Interviewer: The target is Spore-associated protein A from an unclassified Streptomyces: MLAAGATIGLPGTAQAASAYNGACGSGYTVIDQQRLESGATVFLTYSSGGYNCVVTVREYTGVVESMNAWIMRSGDESSSDEDPGDFTSYAGPVYTYAKGSCVDWGGSYMYGSTTQRGTHCG

The starting antibody Fv is: VH: EVQLVQSGAEVKKPGSSVKVSCKASGYTDDVKGLHWVRQAPGQGLEWIGEIIPFFGLAKYNQKFKDRATLTVDKSTSTAYMELSSLRSEDTAVYYCARPPDMGLGNHLAVWGQGTLVTVSS VL: DIQMTQSPSSVSASVGDRVTITCKASQSVYNYLAWYQQKPGKSPKLLIYKASNLYSGVPSRFSDSGSGTDFTLTISSLQPEDFATYFCQQSYNAPHTFGGGTKVEIK

The predicted pose of the binder on its target:
Amino acid sequence: MLAAGATIGLPGTAQAASAYNGACGSGYTVIDQQRLESGATVFLTYSSGGYNCVVTVREYTGVVESMNAWIMRSGDESSSDEDPGDFTSYAGPVYTYAKGSCVDWGGSYMYGSTTQRGTHCG
Amino acid sequence: EVQLVQSGAEVKKPGSSVKVSCKASGYTDDVKGLHWVRQAPGQGLEWIGEIIPFFGLAKYNQKFKDRATLTVDKSTSTAYMELSSLRSEDTAVYYCARPPDMGLGNHLAVWGQGTLVTVSS
Amino acid sequence: DIQMTQSPSSVSASVGDRVTITCKASQSVYNYLAWYQQKPGKSPKLLIYKASNLYSGVPSRFSDSGSGTDFTLTISSLQPEDFATYFCQQSYNAPHTFGGGTKVEIK
């Protein structure tokens, strides 16, 4: 479910609110998202155990297209994970432990991408 | 400095199952995938699948999906690959491997020593 | 599945030779390509990851060029310890397939 502000932007959103597909597993809650102009949304999720997880979810399933989802603790490349490939629906899940840290995260679908750095510190 | 130590060689009959263990020692980031790869005698390398030890989430090469099961015992830092309905063409050295604790992606920098599984009729 | 085709399947070479091994993917794998060295009875050893990055401790005589579908591993001056079999692997799409290998033998 989208956060209250989801909607954020959601005056048109009903269409744009890509539903988070649950791929991070039970116990993960969406805490941020970035919509890609190419027709996908990158979701950042959080577990109370201190793990963050990212998925990139297409608004429509279809023929395989290039996608990625990635995450790392800010400034710590050893914590990085990514799931590149040609997917019909979503890329990910990818995880990192980030309690006490800021997180860098992002994803891509076709020509659209996002890179978020230094977010959700703490 | 992470090391992967695998269980010893096994000889199996067709139709049976084998379970190979892979124990991690030293510092590891257990949210990175642990991969399983096999190599038949005189042949190339074949990717079986990967599991993220912390979550127990596994992905499989479709070739093995119905016969391979990847699991992890987090309390002992030991991963397992079970292959059922064994056939003679499953004779191979089975490796566990993972990315480094430092670095990116699915590039397999750390390998176990390999476990020879022989399936003889 | 993405097929990885290596060539040649074997090469005979002398110490000091330049050795070139190619790896061709059936579709673009972008830069998600790694090279491994394997000696008889041993586990594979990572040489190069993400197409152009030399792994820690690997001698600078090893290098890669290429992207997309065509990749080349070069050993600029072959040393006695370089006689081994070399494999490429793509990690763009699961299953993360390997090339068939190239055996570098002493002439």

Designer: Every structure and binding outcome here is computed, not measured.

Interviewer: Numbering each chain sequentially, what does heavy I52L + light Y92F do?

Designer: The modelled interaction gets much weaker, so the start remains our reference. Originally, heavy I52 rests against target Y95, while light Y92 lies along target P84, G85 and D86 and hydrogen-bonds to S66, D86 and the G85 backbone. Losing the tyrosine hydroxyl may matter, but the variant has no reliable predicted placement, and the edits cannot be judged separately.

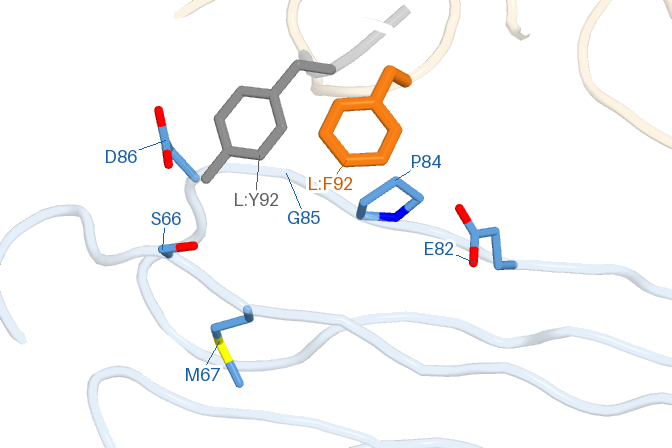
Light Y92F near target S66, P84, G85 and D86, with the old side chain gray, the new one orange and the target's residues blue. In every panel, a dashed line is a polar contact in that particular model; the discussion ignores those that don't recur across predictions.

Interviewer: What about light Y92L?

Designer: This also greatly weakens the predicted interaction and is dropped. Again the binder cannot be placed with confidence. Leucine has neither the ring nor the hydroxyl, so this CDR-L3 position probably depends on tyrosine's packing, its hydrogen bonding, or both.

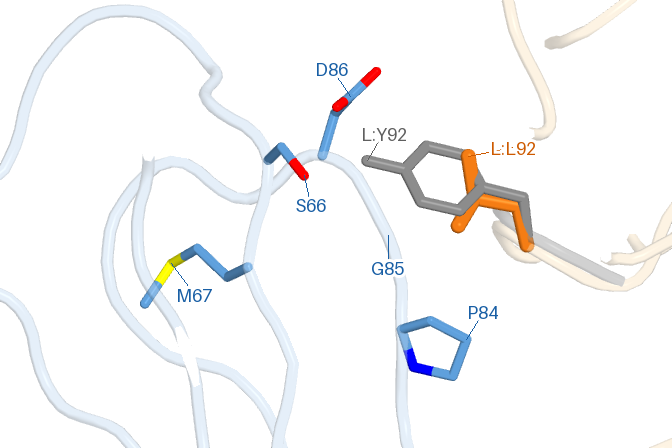
Light Y92L, with the variant laid onto the reference pose, near target S66, P84, G85 and D86.

Interviewer: How does heavy F55V fare?

Designer: The modelled interaction becomes much stronger, making this the reference. In CDR-H2, the phenylalanine sits against target Y28, Y51 and Y95, whereas valine only grazes A23, C24, G25 and Y95. The pose shifts: heavy F54 moves from target Y51 to Y28, and light Y32 gains a hydrogen bond to target N68. Heavy K32 loses its bond to the target S78 backbone, and heavy L57 leaves target Y95. Removing bulk may let the whole binder settle more favorably.

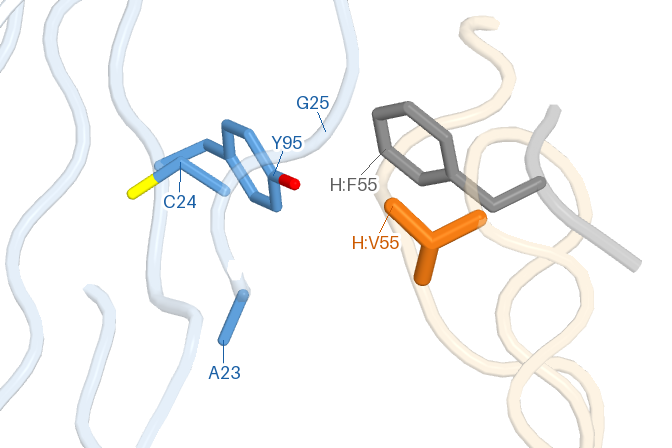
Heavy F55V, with the old binder laid onto the new pose, near target A23, C24, G25 and Y95.

Interviewer: And heavy G33R + heavy M102G?

Designer: Together they strengthen the modelled interaction, and both enter the reference. Heavy G33, in CDR-H1, has no consistent target contact. Arginine reaches target D83, forming a salt bridge, and hydrogen-bonds to the P93 backbone. In CDR-H3, methionine only brushes target R73, S78 and S79, while glycine makes a backbone-to-backbone hydrogen bond with S79. Either edit could contribute.

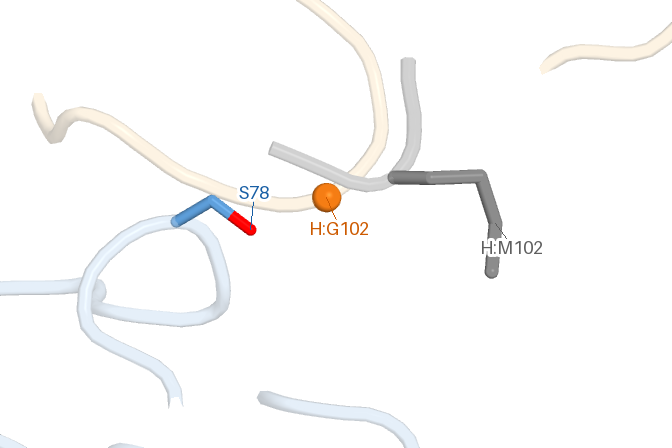
Heavy M102G beside target S78.

Interviewer: What happens with heavy R33L?

Designer: The predicted interaction weakens, so arginine stays. Leucine loses the links to target D83 and P93 and finds no lasting replacement. That suggests the arginine itself contributes, with a charged tip suited to the acidic D83.

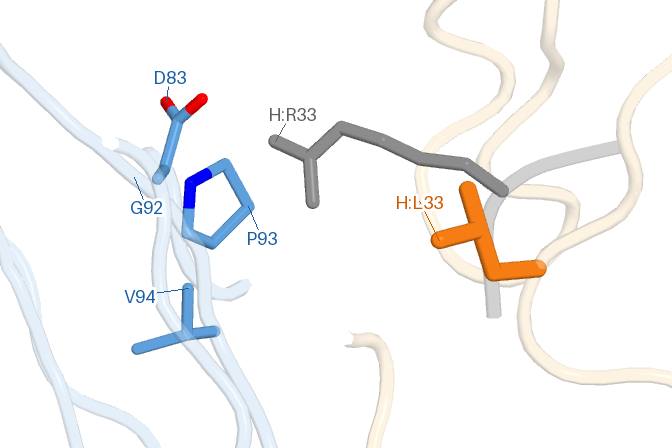
Heavy R33L near target D83, G92, P93 and V94.

Interviewer: What does light Y32I give?

Designer: A much weaker modelled interaction, and the reference stands. This CDR-L1 tyrosine hydrogen-bonds to target E82 and lies against E82 and P84. Isoleucine keeps only the P84 contact, presumably lacking the reach and hydroxyl for the rest. Heavy K32 gains a bond to the target S80 backbone and heavy I52 meets target Y95, but these do not compensate.

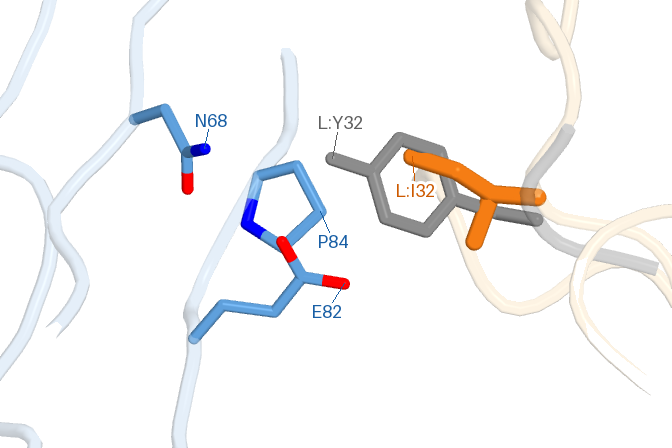
Light Y32I near target N68, E82 and P84.

Interviewer: How about heavy V31R?

Designer: The modelled interaction gets stronger, and this variant becomes the reference. Arginine preserves valine's packing against target Y51 and Y95 and adds a hydrogen bond to Y28. A long side chain with a polar end seems to suit this CDR-H1 position, since the tyrosines it faces offer both rings and hydroxyls.

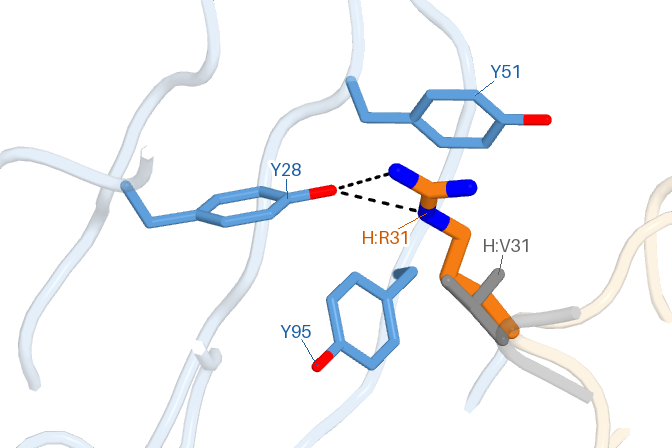
Heavy V31R among target Y28, Y51 and Y95.

Interviewer: What comes of heavy F54W + light Q27K?

Designer: Predicted strength is about the same, so neither is kept. Tryptophan retains phenylalanine's contacts with target Y28 and Y95 and adds a hydrogen bond to the C24 backbone. In CDR-L1, lysine turns a marginal contact with target D86 into a salt bridge. The contacts do not explain why these additions bring no gain.

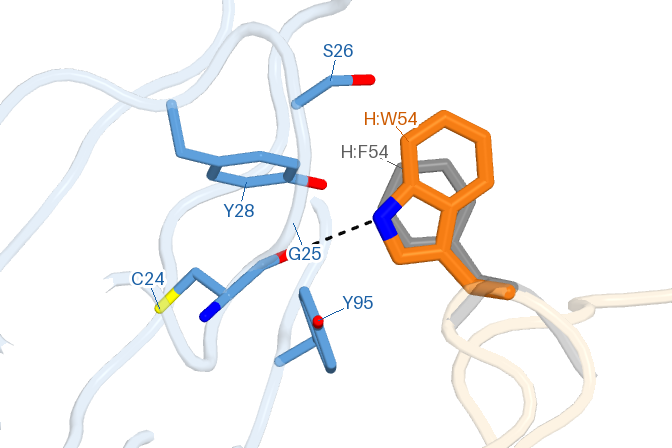
Heavy F54W near target C24, Y28 and Y95.

Interviewer: And heavy R31A?

Designer: It weakens the modelled interaction, leaving the reference unchanged. Alanine still touches target Y95, but is apparently too short to maintain the Y51 packing, and its side chain cannot hydrogen-bond to Y28.

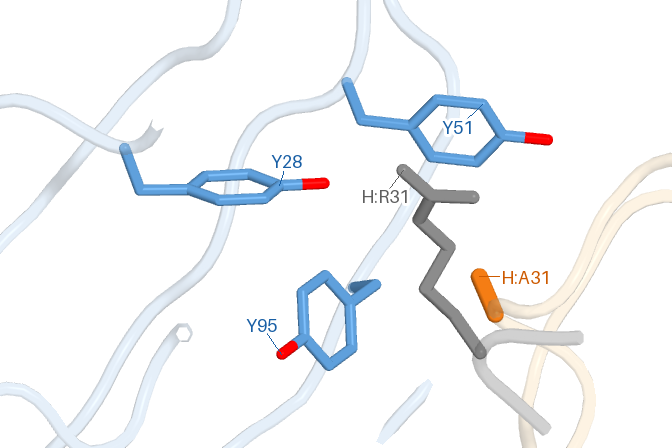
Heavy R31A among target Y28, Y51 and Y95.

Interviewer: How does heavy D29R + heavy R33Y compare?

Designer: The predicted interaction is far weaker, and both edits are dropped. Heavy D29, in CDR-H1, touches and hydrogen-bonds to target Y51, while its replacement lies against target Y97 instead. Tyrosine at heavy 33 merely skims target D83 and P93, giving up the salt bridge and backbone bond. Light Y32 also loses its bond to target N68. The result fits a need for heavy R33, though either edit may be responsible.

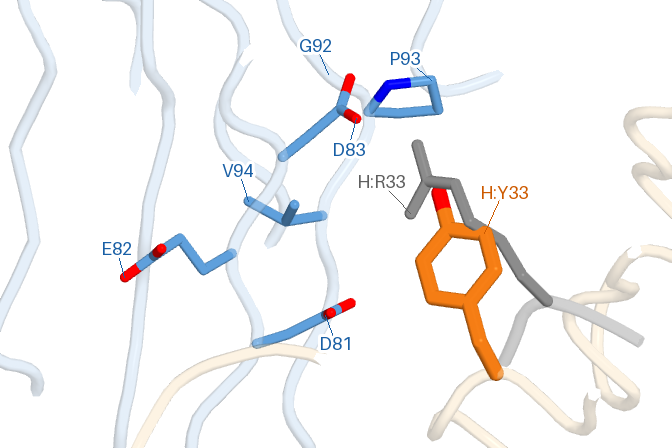
Heavy R33Y near target E82, D83, G92 and P93.

Interviewer: What about heavy R31Q?

Designer: The modelled interaction holds roughly steady, and the reference keeps arginine. Glutamine retains the hydrogen bond to target Y28 and the Y95 contact, though not the Y51 packing. Elsewhere, heavy F54 meets target G25, and light Y92 trades packing against target D86 for a backbone bond with G85. Taken with valine and alanine, this suggests that bonding to target Y28 matters more than positive charge.

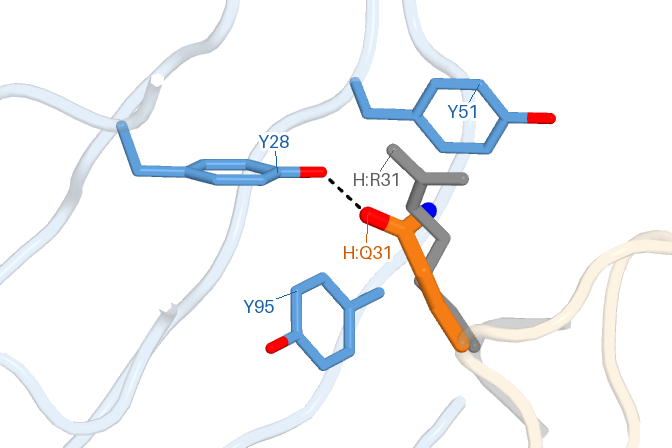
Heavy R31Q among target Y28, Y51 and Y95.

Interviewer: What does heavy D29E do?

Designer: Little changes in predicted strength, so aspartate stays. The longer glutamate still hydrogen-bonds to target Y51 but no longer rests against it, so that packing seems dispensable.

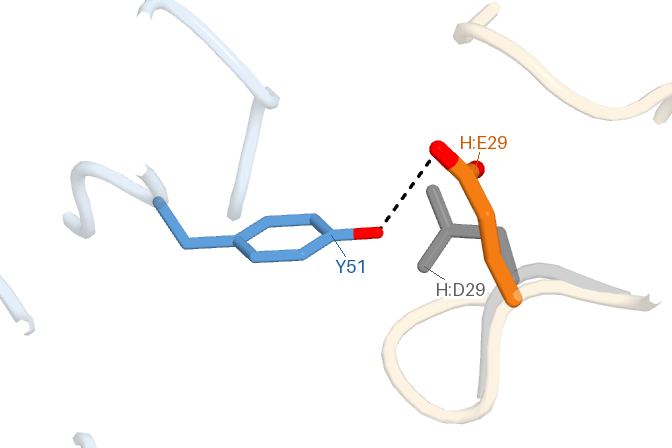
Heavy D29E beside target Y51.

Interviewer: And light S91L?

Designer: The modelled interaction is about as strong as before, and the edit is not kept. Serine and leucine alike make only glancing contact with target P84 from CDR-L3. Heavy L104 loses its backbone bond with target S80, at no evident cost.

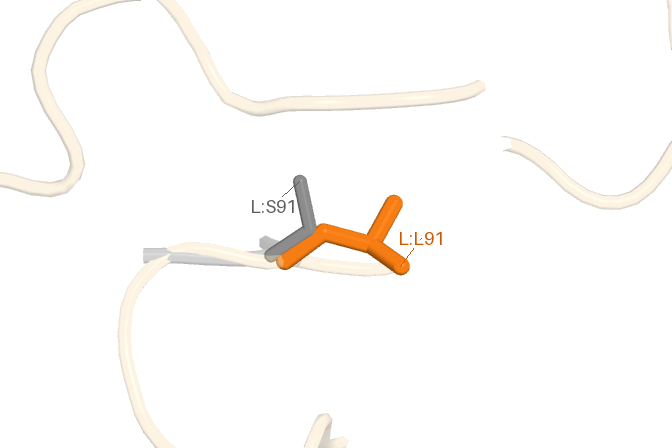
Light S91L, with no target residue close enough to be drawn.

Interviewer: How does heavy L104S fare?

Designer: It leaves the predicted interaction essentially level, and the reference stands. Both residues bond through their backbone to that of target S80, and serine adds a side-chain hydrogen bond to the same residue. Side-chain identity may matter little at this CDR-H3 position.

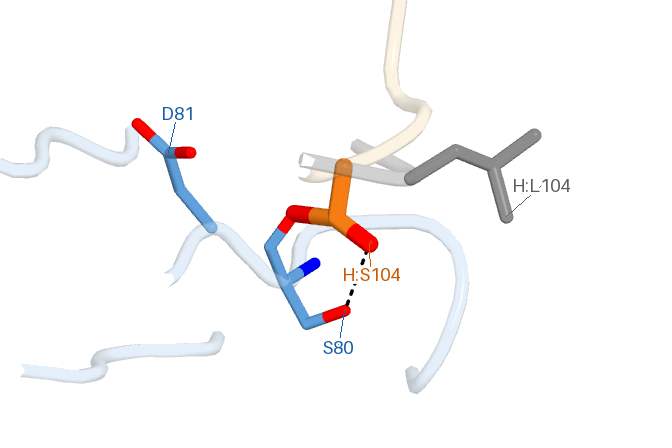
Heavy L104S near target S80 and D81.

Interviewer: Which design is best overall?

Designer: The one carrying heavy V31R + G33R + F55V + M102G, with a confidently predicted interface and a much stronger modelled interaction than the start. Its sequence is: VH: EVQLVQSGAEVKKPGSSVKVSCKASGYTDDRKRLHWVRQAPGQGLEWIGEIIPFVGLAKYNQKFKDRATLTVDKSTSTAYMELSSLRSEDTAVYYCARPPDGGLGNHLAVWGQGTLVTVSS VL: DIQMTQSPSSVSASVGDRVTITCKASQSVYNYLAWYQQKPGKSPKLLIYKASNLYSGVPSRFSDSGSGTDFTLTISSLQPEDFATYFCQQSYNAPHTFGGGTKVEIK

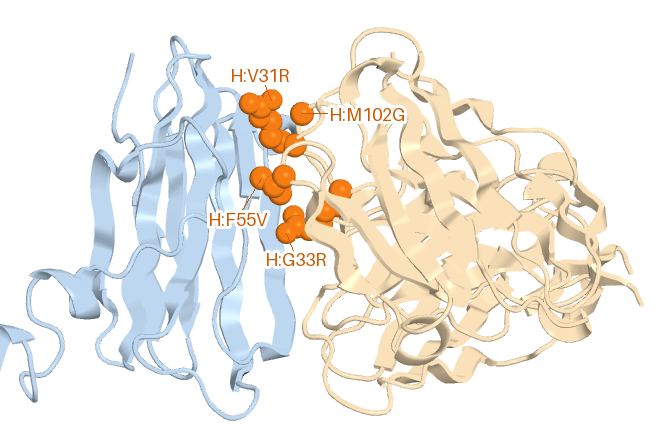
The whole final complex, with the target pale blue, the binder pale orange and the side chains that differ from the start as orange spheres.

Interviewer: What does this target want from a binder?

Designer: Along target E82 to D86, the predictions favor tyrosines at light 32 and 92, combining ring packing with hydrogen bonds, supported by light N93 bonding to target D86. Positive side chains meet the other acids: heavy R33 and K59 at target D83, and light K50 at target E82.

At target Y28, Y51 and Y95, they favor a long hydrogen-bonding residue at heavy 31 and valine over phenylalanine at heavy 55, alongside an aromatic at heavy 54 and either acid at heavy 29. Heavy G103 and L104 meet target S78 and S80 backbone to backbone.

The predictions argue against aliphatic replacements for those light-chain tyrosines, losing heavy R33, or a short side chain at heavy 31. An extra hydrogen bond or salt bridge does not by itself ensure a stronger modelled interaction.